Target, a STAS/SEC14 domain-containing protein from Flammeovirgaceae: MEAAKSTYLIILHDTEKELLEFVWQDTSNLIDQEFRKNLMIQKECVLKYKPKRILLHTQTFQMTISVETQHWVNNEILITWANTGVKKVAFLMTEEWIAQLSIEQAMAEETSNKFLTRYFKSRSEALEWLQS

Starting design, an 86-residue minibinder: DEEIVAAVKKYLKNVVKQLGYPEYYDVAKDVVEEALDGGLDDFDVDDLERRLREKFKKYGGDDDEAEEIIENVIYFVRFVIEKLKR

Modelled complex:
Amino acid sequence: MEAAKSTYLIILHDTEKELLEFVWQDTSNLIDQEFRKNLMIQKECVLKYKPKRILLHTQTFQMTISVETQHWVNNEILITWANTGVKKVAFLMTEEWIAQLSIEQAMAEETSNKFLTRYFKSRSEALEWLQS
Amino acid sequence: DEEIVAAVKKYLKNVVKQLGYPEYYDVAKDVVEEALDGGLDDFDVDDLERRLREKFKKYGGDDDEAEEIIENVIYFVRFVIEKLKR
């Protein structure tokens, strides 16, 4: 079920799996202010649905996340996921390895230790891990 | 090694665009390329930082903008080095 939608983001909720899917769209023109707005939409969905599992579709993600924004993500977004009861977060990897490293750098901050994070090329493998 | 230099240059290009200073890429790209020519094995991150700061000072831009770019590049390079070490 579609839970939210913006220019850059589609959010899907699966009640049975207690799963939110965050589907990033074309981010080639995405700037920090808009990125943060979209993460606040994600935060609102996490607070509303209280999922145990998150799947992020970042295969086309092209934005480089600055250090300041990485800290903001940790302090505003990831802490909310942890406090709401998220247990597992899976990413479908971008083909842009710089963007992938940027994502991994953001997720390496201390708050993300409160849930498990894994990176996959295949949706079926990610879903299998999320259910395990 | 050429893959790493290309990656850091692309990171520099992307981050200056995200920070709103795309013109700084041309200022700093050759410094990054030259400093990383030998790869990351015994890489002196402090030397890269010093070279970038010197280059930005000669360019004559805003000191705060330069420091912001340097922080991002150095943080990224340190992360790459750490990932390669396991």
């Amino acid at each position: 079920m579609e839970a939210a939608k913006s220019t850059y983001l589609i959010i899907l909720h699966d009640t049975e799996k207690e799963l939110l899917e965050f589907v990033w769209q074309d981010t080639s023109n995405l700037i920090d202010q808009e990125f943060r707005k979209n993460l606040m939409i994600q935060k609102e969905c996490v607070l509303k649905y209280k999922p145990k599992r998150i799947l992020l579709h970042t295969q086309t993600f092209q934005m480089t996340i600055s250090v300041e924004t990485q800290h903001w993500v940790n302090n505003e977004i990831l802490i909310t996921w942890a406090n709401t009861g998220v247990k597992k977060v899976a990413f479908l990897m971008t083909e842009e390895w710089i963007a992938q490293l940027s994502i991994e750098q953001a997720m390496a901050e201390e708050t993300s230790n409160k849930f498990l994070t894994r990176y996959f090329k295949s949706r079926s493998e990610a879903l299998e891990w999320l259910q395990s | 090694d050429e893959e790493i230099v290309a990656a850091v240059k692309k990171y520099l290009k992307n981050v200056v665009k995200q920070l709103g200073y795309p013109e700084y890429y041309d200022v700093a790209k050759d410094v990054v390329e030259e400093a990383l020519d030998g790869g990351l094995d015994d890489f002196d991150v402090d030397d890269l930082e010093r070279r970038l700061r010197e280059k930005f000072k000669k360019y004559g831009g805003d000191d705060d903008e330069a420091e912001e770019i340097i922080e991002n590049v150095i943080y990224f390079v340190r992360f790459v080095i750490e990932k390669l070490k396991r």

The site on the target combines a helical face, bearing Trp97, Ile98, Leu101, Glu104 and Gln105, with a stretch that runs from loop residues Met63, Thr64 and Ser66 into helical Val67 and Glu68. Target Leu30 to Asp32 lie alongside. The binder meets this mixture of greasy and polar surfaces with its helices 1 and 4.

All structures and outcomes here come from computation, and none has been checked by experiment. Each trial changes the best binder so far, called the incumbent.

## Trial 1: positions 7 and 75

Ala7→Leu and Tyr75→Ala together are expected to help greatly, and both enter the incumbent. On helix 1, Ala7 rests against target Trp97 and Ile98; the longer leucine also reaches Leu101. On helix 4, Ala75 gives up the tyrosine's contact with target Val67 but keeps its backbone hydrogen bond to target Gln105. Binder Lys83 now meets target Leu101 too. Better burial of that leucine may explain the gain, though neither change is isolated.

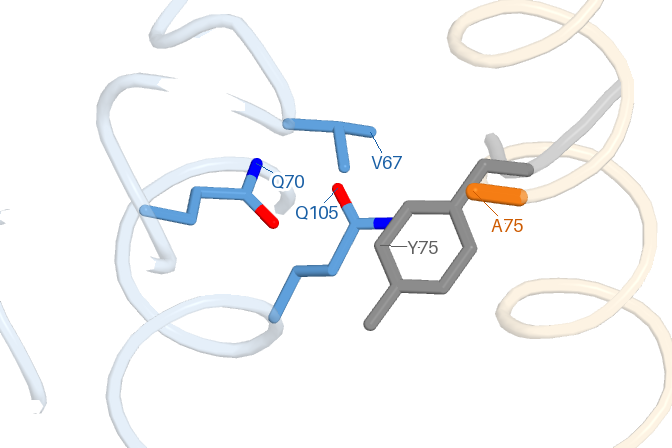
Tyr75→Ala near target Val67 and Gln105, with the old side chain gray, the new one orange and target residues blue. These views use one predicted model apiece and draw its polar contacts as dashes; some don't hold up in repeat predictions, and the text doesn't count them.

## Trial 2: positions 14 and 71

Asn14→Ser with Glu71→Lys is expected to make little difference, so the incumbent stays. The small serine on helix 1 preserves the hydrogen bond to target Thr64 while losing asparagine's packing there. On helix 4, Lys71 only grazes target Val67, which the glutamate lies against.

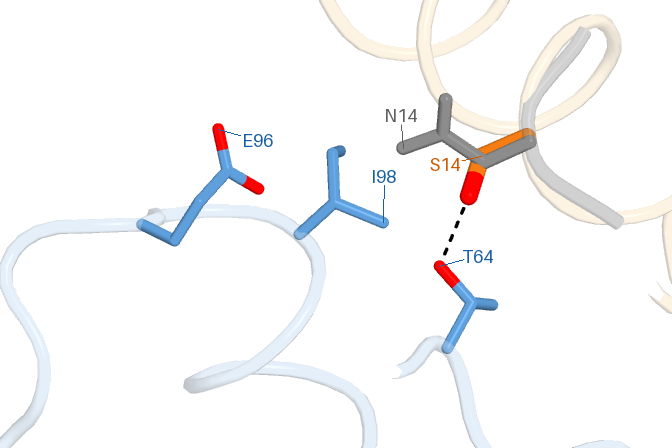
Asn14→Ser beside target Thr64, Glu96 and Ile98.

## Trial 3: position 11

Tyr11→Leu is expected to hurt badly and is dropped. The helix 1 tyrosine spans target Thr64 and Ile98, whereas leucine reaches only Ile98. Despite some new contacts elsewhere, binder Leu7 loses target Ile98 and Leu101, and binder Asn14 loses its hydrogen bond. The broad aromatic ring probably seats the helix across both parts of the site.

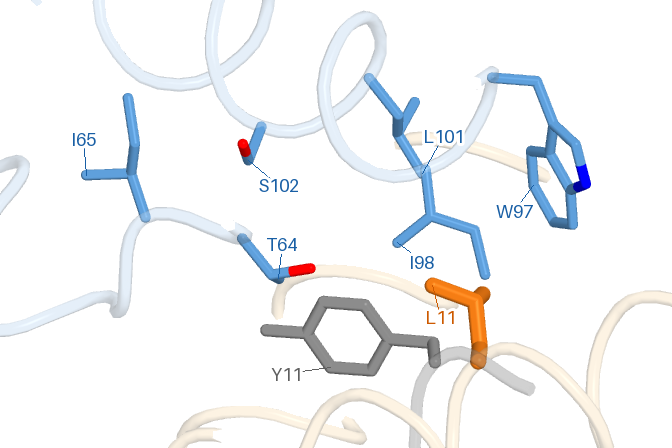
Tyr11→Leu among target Thr64, Ile98 and Leu101.

## Trial 4: positions 10, 14, 18 and 72

Combining Lys10→Leu, Asn14→Ala, Gln18→Val and Asn72→Tyr is expected to hurt severely. The variant cannot be placed reliably on the target, so its contacts are unknown. The replaced residues supply, in order, a salt bridge to target Glu96, a hydrogen bond to Thr64, packing against Met63 and a hydrogen bond to the Val67 backbone. Disturbing so much at once hides which loss matters.

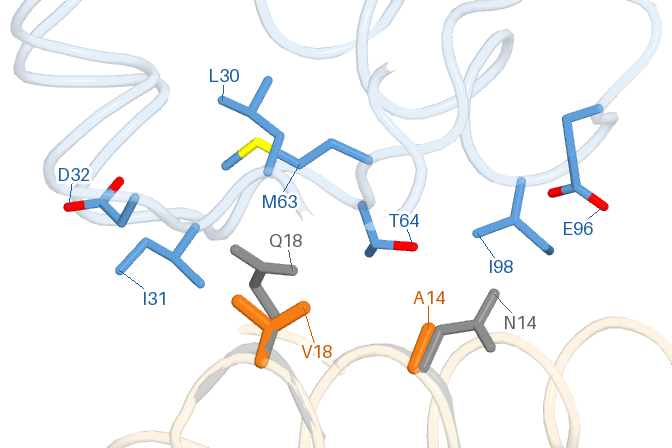
Gln18→Val and Asn14→Ala, overlaid on the incumbent's pose near target Leu30, Met63 and Thr64.

## Trial 5: positions 72 and 83

Asn72→Phe and Lys83→Arg, both on helix 4, are expected to hurt greatly, and no dependable binding mode emerges. Arginine could in principle preserve the lysine's salt bridge to target Glu104, but phenylalanine cannot reproduce the asparagine's hydrogen bond to the backbone of target Val67. Position 72 is therefore the likelier culprit.

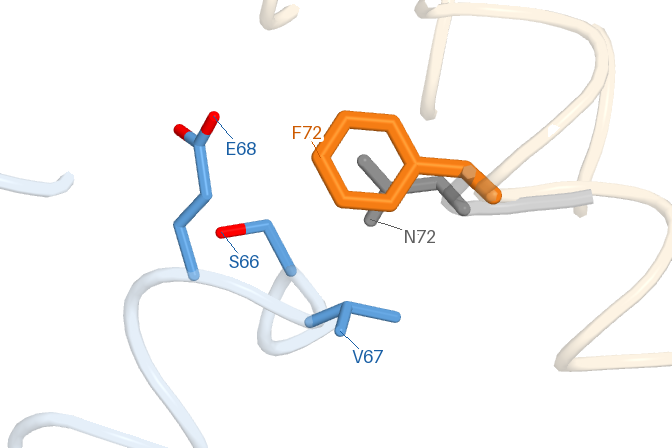
Asn72→Phe beside target Ser66, Val67 and Glu68.

## Trial 6: positions 79 and 83

The pair Phe79→Tyr and Lys83→Pro is also expected to hurt heavily, leaving the binder's placement uncertain. In the incumbent, Phe79 lies against target Glu104 and Gln105, while Lys83 touches target Leu101 and pairs with Glu104. Proline removes that charge and, lacking a backbone NH, may distort the end of helix 4. The tyrosine's share is unknown.

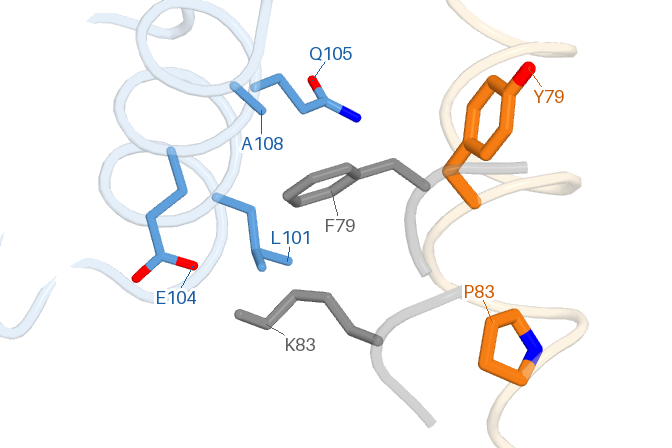
Phe79→Tyr and Lys83→Pro facing target Leu101, Glu104 and Gln105.

## Trial 7: position 15

Val15→Ile is expected to help, and it joins the incumbent. Valine on helix 1 touches target Thr64; isoleucine keeps that contact and extends to Ser66. One extra carbon seems to improve the fit against the loop while preserving the branched, nonpolar character of the side chain.

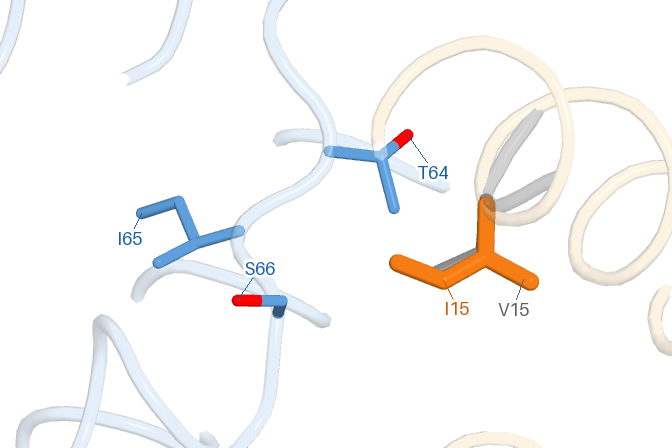
Val15→Ile against target Thr64, Ile65 and Ser66.

## Trial 8: position 76

Phe76→Tyr is expected to hurt, so phenylalanine stays. Its ring projects from helix 4 onto target Leu101, whereas tyrosine loses that contact and merely brushes target Ile98 and Gln105. A hydroxyl is costly to bury without a partner, which may be why the ring sits differently.

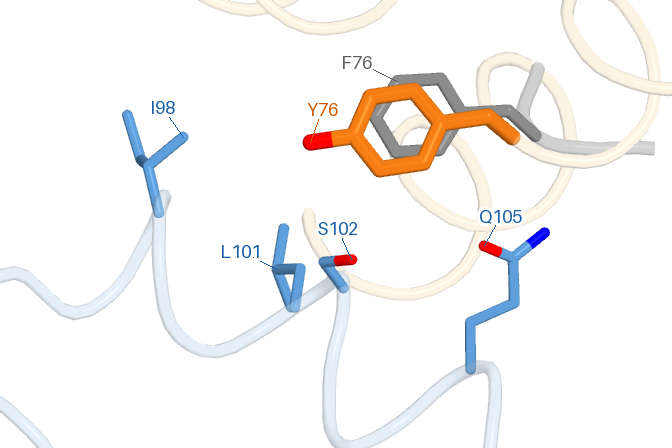
Phe76→Tyr near target Ile98, Leu101 and Gln105.

## Trial 9: position 10

No real effect is expected from Lys10→Arg, and the incumbent stands. Both side chains lean from helix 1 onto target Ile98, but arginine lacks the lysine's salt bridge to target Glu96. That bridge apparently contributes little, as is common for charge pairs exposed to water.

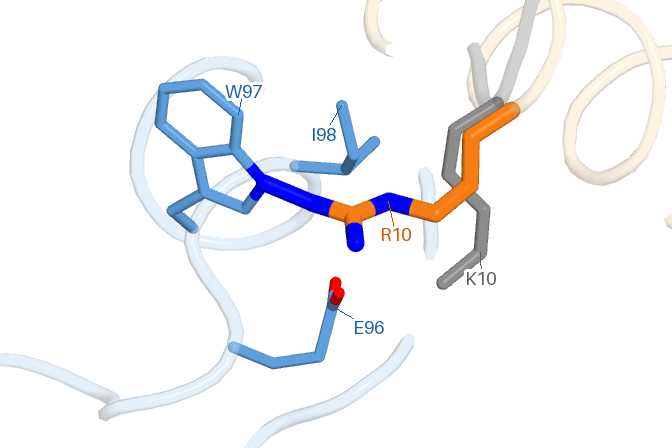
Lys10→Arg beside target Glu96, Trp97 and Ile98.

## Trial 10: position 80

Val80→Leu is expected to be neutral and is not kept. Neither side chain makes a lasting contact with the target from this spot on helix 4. Binder Ile15 loses its contact with target Thor64, at no evident cost.

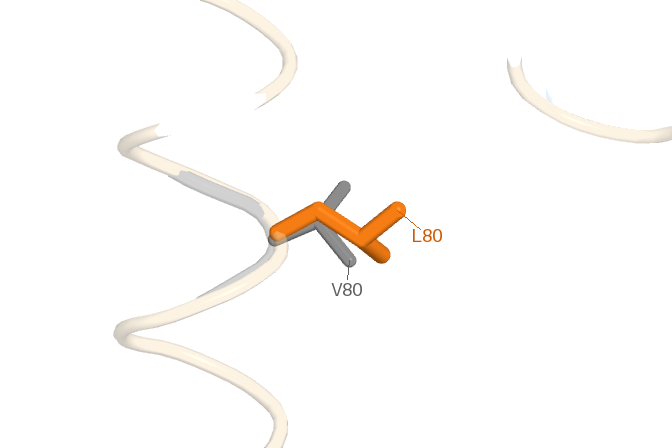
Val80→Leu, with no target residue near enough to show.

## Trial 11: positions 7 and 79

Together, Leu7→Asp and Phe79→Arg are expected to hurt. Aspartate retains target Trp97 but loses Ile98 and Leu101, and arginine retains target Gln105 but loses Glu104. Binder Gln18 gains hydrogen bonds to the target backbone, while binder Ile15 and Ala75 each lose a contact. Charged groups seem poor substitutes for this nonpolar packing, although the two effects cannot be separated.

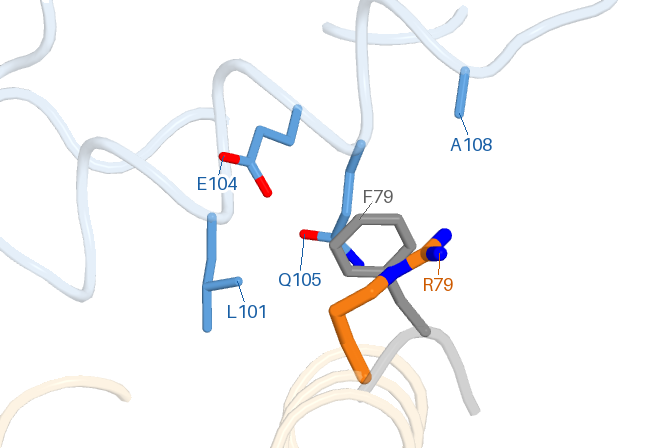
Phe79→Arg facing target Leu101, Glu104 and Gln105.

## Trial 12: positions 10, 75, 76 and 79

Lys10→His, Ala75→Arg, Phe76→Tyr and Phe79→Tyr are expected to hurt severely as a set. There is no trustworthy arrangement from which to read new contacts. Tyr76 is already unfavorable alone; a bulky Arg75 and an added hydroxyl at 79 may further disturb how helix 4 lies against target Glu104 and Gln105.

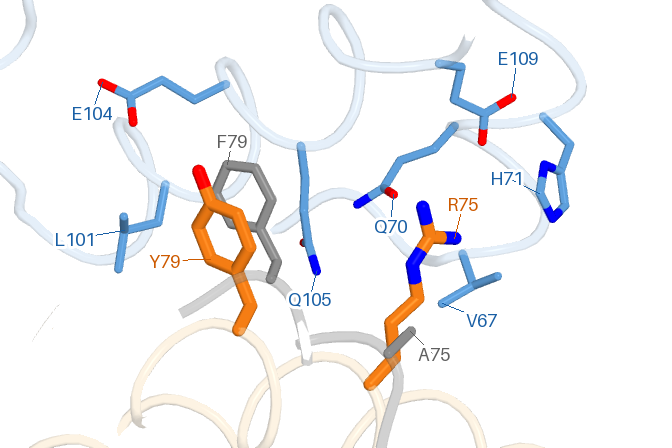
Phe79→Tyr and Ala75→Arg near target Val67, Glu104 and Gln105.

## Trial 13: positions 7 and 15

Pairing Leu7→Val with Ile15→Ser is expected to hurt greatly, and the binder finds no convincing position. In the incumbent, Leu7 covers target Trp97, Ile98 and Leu101, and Ile15 meets target Thr64 and Ser66. Shortening both plausibly loosens helix 1 at two points.

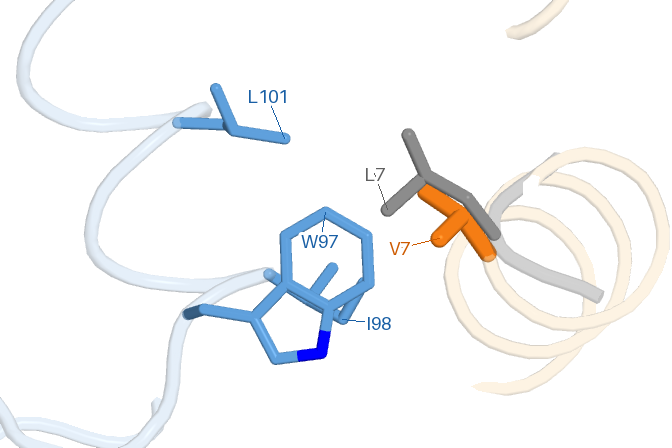
Leu7→Val beside target Trp97, Ile98 and Leu101.

## Trial 14: position 18

Gln18→Asn is expected to hurt. Glutamine on helix 1 rests against target Met63; the shorter asparagine instead forms hydrogen bonds to target Asp32 and the Thr64 backbone. New hydrogen bonds must compete with water, and these may not repay the lost packing.

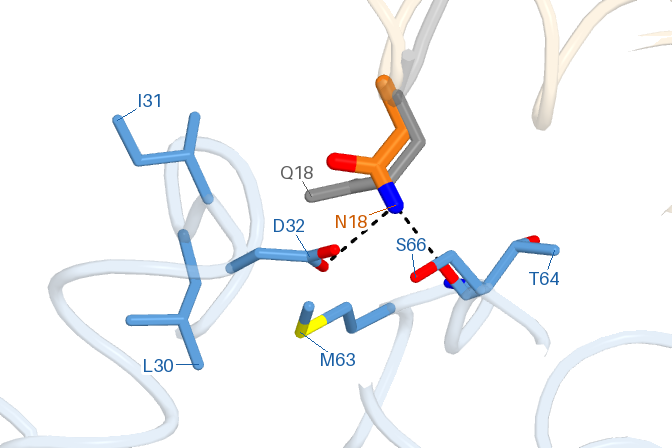
Gln18→Asn among target Asp32, Met63 and Thr64.

## Trial 15: positions 10, 14, 68 and 71

Lys10→Arg, Asn14→Ser, Glu68→Arg and Glu71→Lys are jointly expected to help, and all four pass into the incumbent. Binder Glu68, on helix 4, has no stable partner, but Arg68 forms a salt bridge with the target's own Glu68, which also gains a hydrogen bond from binder Asn72. Arg10 keeps target Ile98, Ser14 keeps the bond to target Thr64, and Lys71 skims target Val67. Binder Leu7 and Ile15 each shed some packing.

The other three changes are about neutral in trials 2 and 9, so the charge reversal at 68 is the likeliest source of the gain, though it is never tried alone.

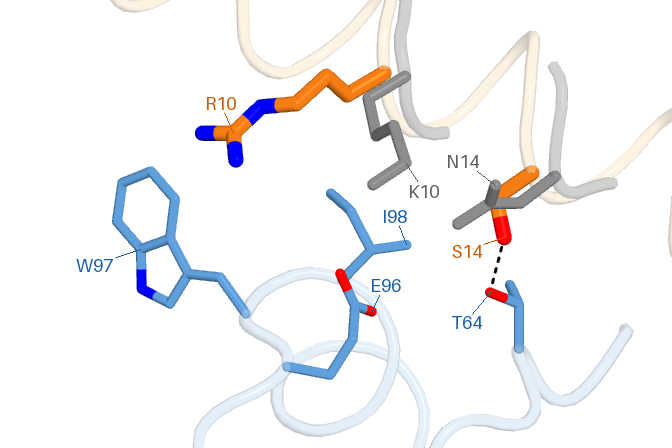
Lys10→Arg and Asn14→Ser near target Thr64, Glu96 and Ile98.

## Trial 16: positions 19 and 76

Leu19→Ile with Phe76→Tyr is expected to hurt badly. Position 19, on helix 1, makes only glancing contact either way. Tyr76 again leaves target Leu101, and this time binder Leu7 loses it too. Uncovering that leucine is a plausible cause, though Ile19 may add to the damage.

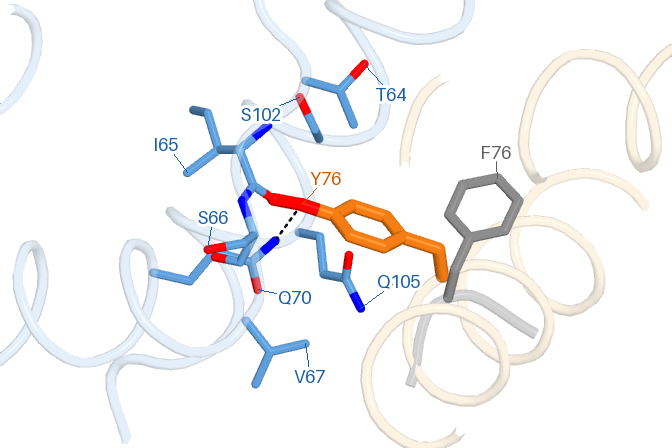
Phe76→Tyr with target Val67, Ser102 and Gln105.

## Trial 17: positions 76 and 79

The changes Phe76→Ser and Phe79→Ile are expected to hurt heavily, and the complex becomes too uncertain to interpret. The two rings, about a turn apart on helix 4, cover target Leu101, Glu104 and Gln105 in the incumbent. A small polar serine and a compact isoleucine probably cannot supply the same surface.

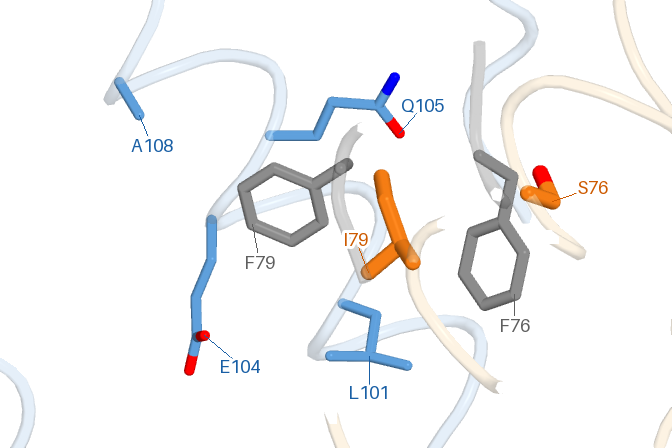
Phe76→Ser and Phe79→Ile facing target Leu101, Glu104 and Gln105.

## Trial 18: positions 18 and 72

Introducing Gln18→Met and Asn72→Leu is expected to hurt greatly, with no reliable docking geometry. In the incumbent, Gln18 hydrogen-bonds to the backbone of target Leu30, and Asn72 to target Glu68 and the Val67 backbone. The replacements are similar in size but lack amides, which suggests that filling the space is not enough at one or both positions.

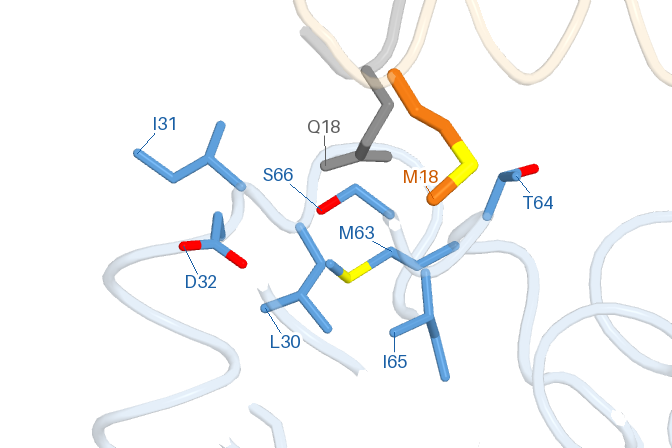
Gln18→Met, overlaid on the incumbent's pose near target Leu30, Asp32 and Met63.

## Trial 19: position 10

Arg10→Met is expected neither to help nor to hurt, so arginine remains. Methionine maintains the contact with target Ile98, and binder Gln18 picks up a hydrogen bond to the backbone of target Thor64. With lysine, arginine and methionine faring alike, a long side chain seems to matter more here than charge.

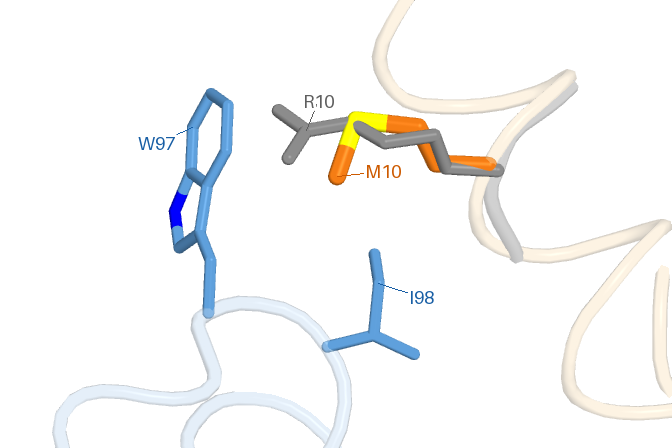
Arg10→Met beside target Trp97 and Ile98.

## The resulting design

The best design overall is the incumbent from trial 15: DEEIVALVKRYLKSIVKQLGYPEYYDVAKDVVEEALDGGLDDFDVDDLERRLREKFKKYGGDDDEAERIIKNVIAFVRFVIEKLKR

It carries Ala7→Leu, Lys10→Arg, Asn14→Ser, Val15→Ile, Glu68→Arg, Glu71→Lys and Tyr75→Ala. Together these are expected to help greatly relative to the start, and the interface is predicted with confidence.

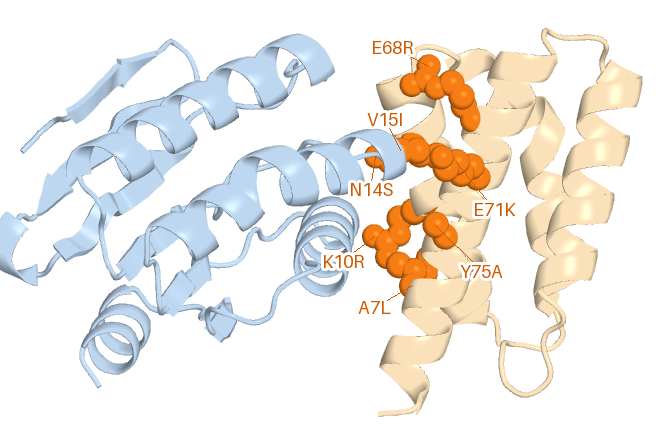
The final complex, with the target pale blue, the binder pale orange and side chains that differ from the start as orange spheres.

On binder helix 1, the predictions favor a leucine at 7 reaching target Leu101, a tyrosine at 11 spanning target Thr64 and Ile98, an isoleucine at 15 against the loop, and a glutamine at 18 long enough to lie on target Met63. Position 10 accepts several long side chains, and position 14 accepts serine or asparagine as a hydrogen-bond partner for target Thr64.

On helix 4, they favor phenylalanines at 76 and 79 against the target helix, and an asparagine at 72 bonding to the backbone of target Val67. A small residue at 75 and positive charges at 68 and 83, opposite target Glu68 and Glu104, complete the face. Except at 76, these helix 4 preferences rest on combined changes.

The predictions argue against trading the ring at 11 for leucine, adding a hydroxyl at 76 or shortening 18. Less directly, they warn against shrinking or charging the nonpolar anchors, putting proline in helix 4, and replacing the amides at 18 and 72 with greasy side chains.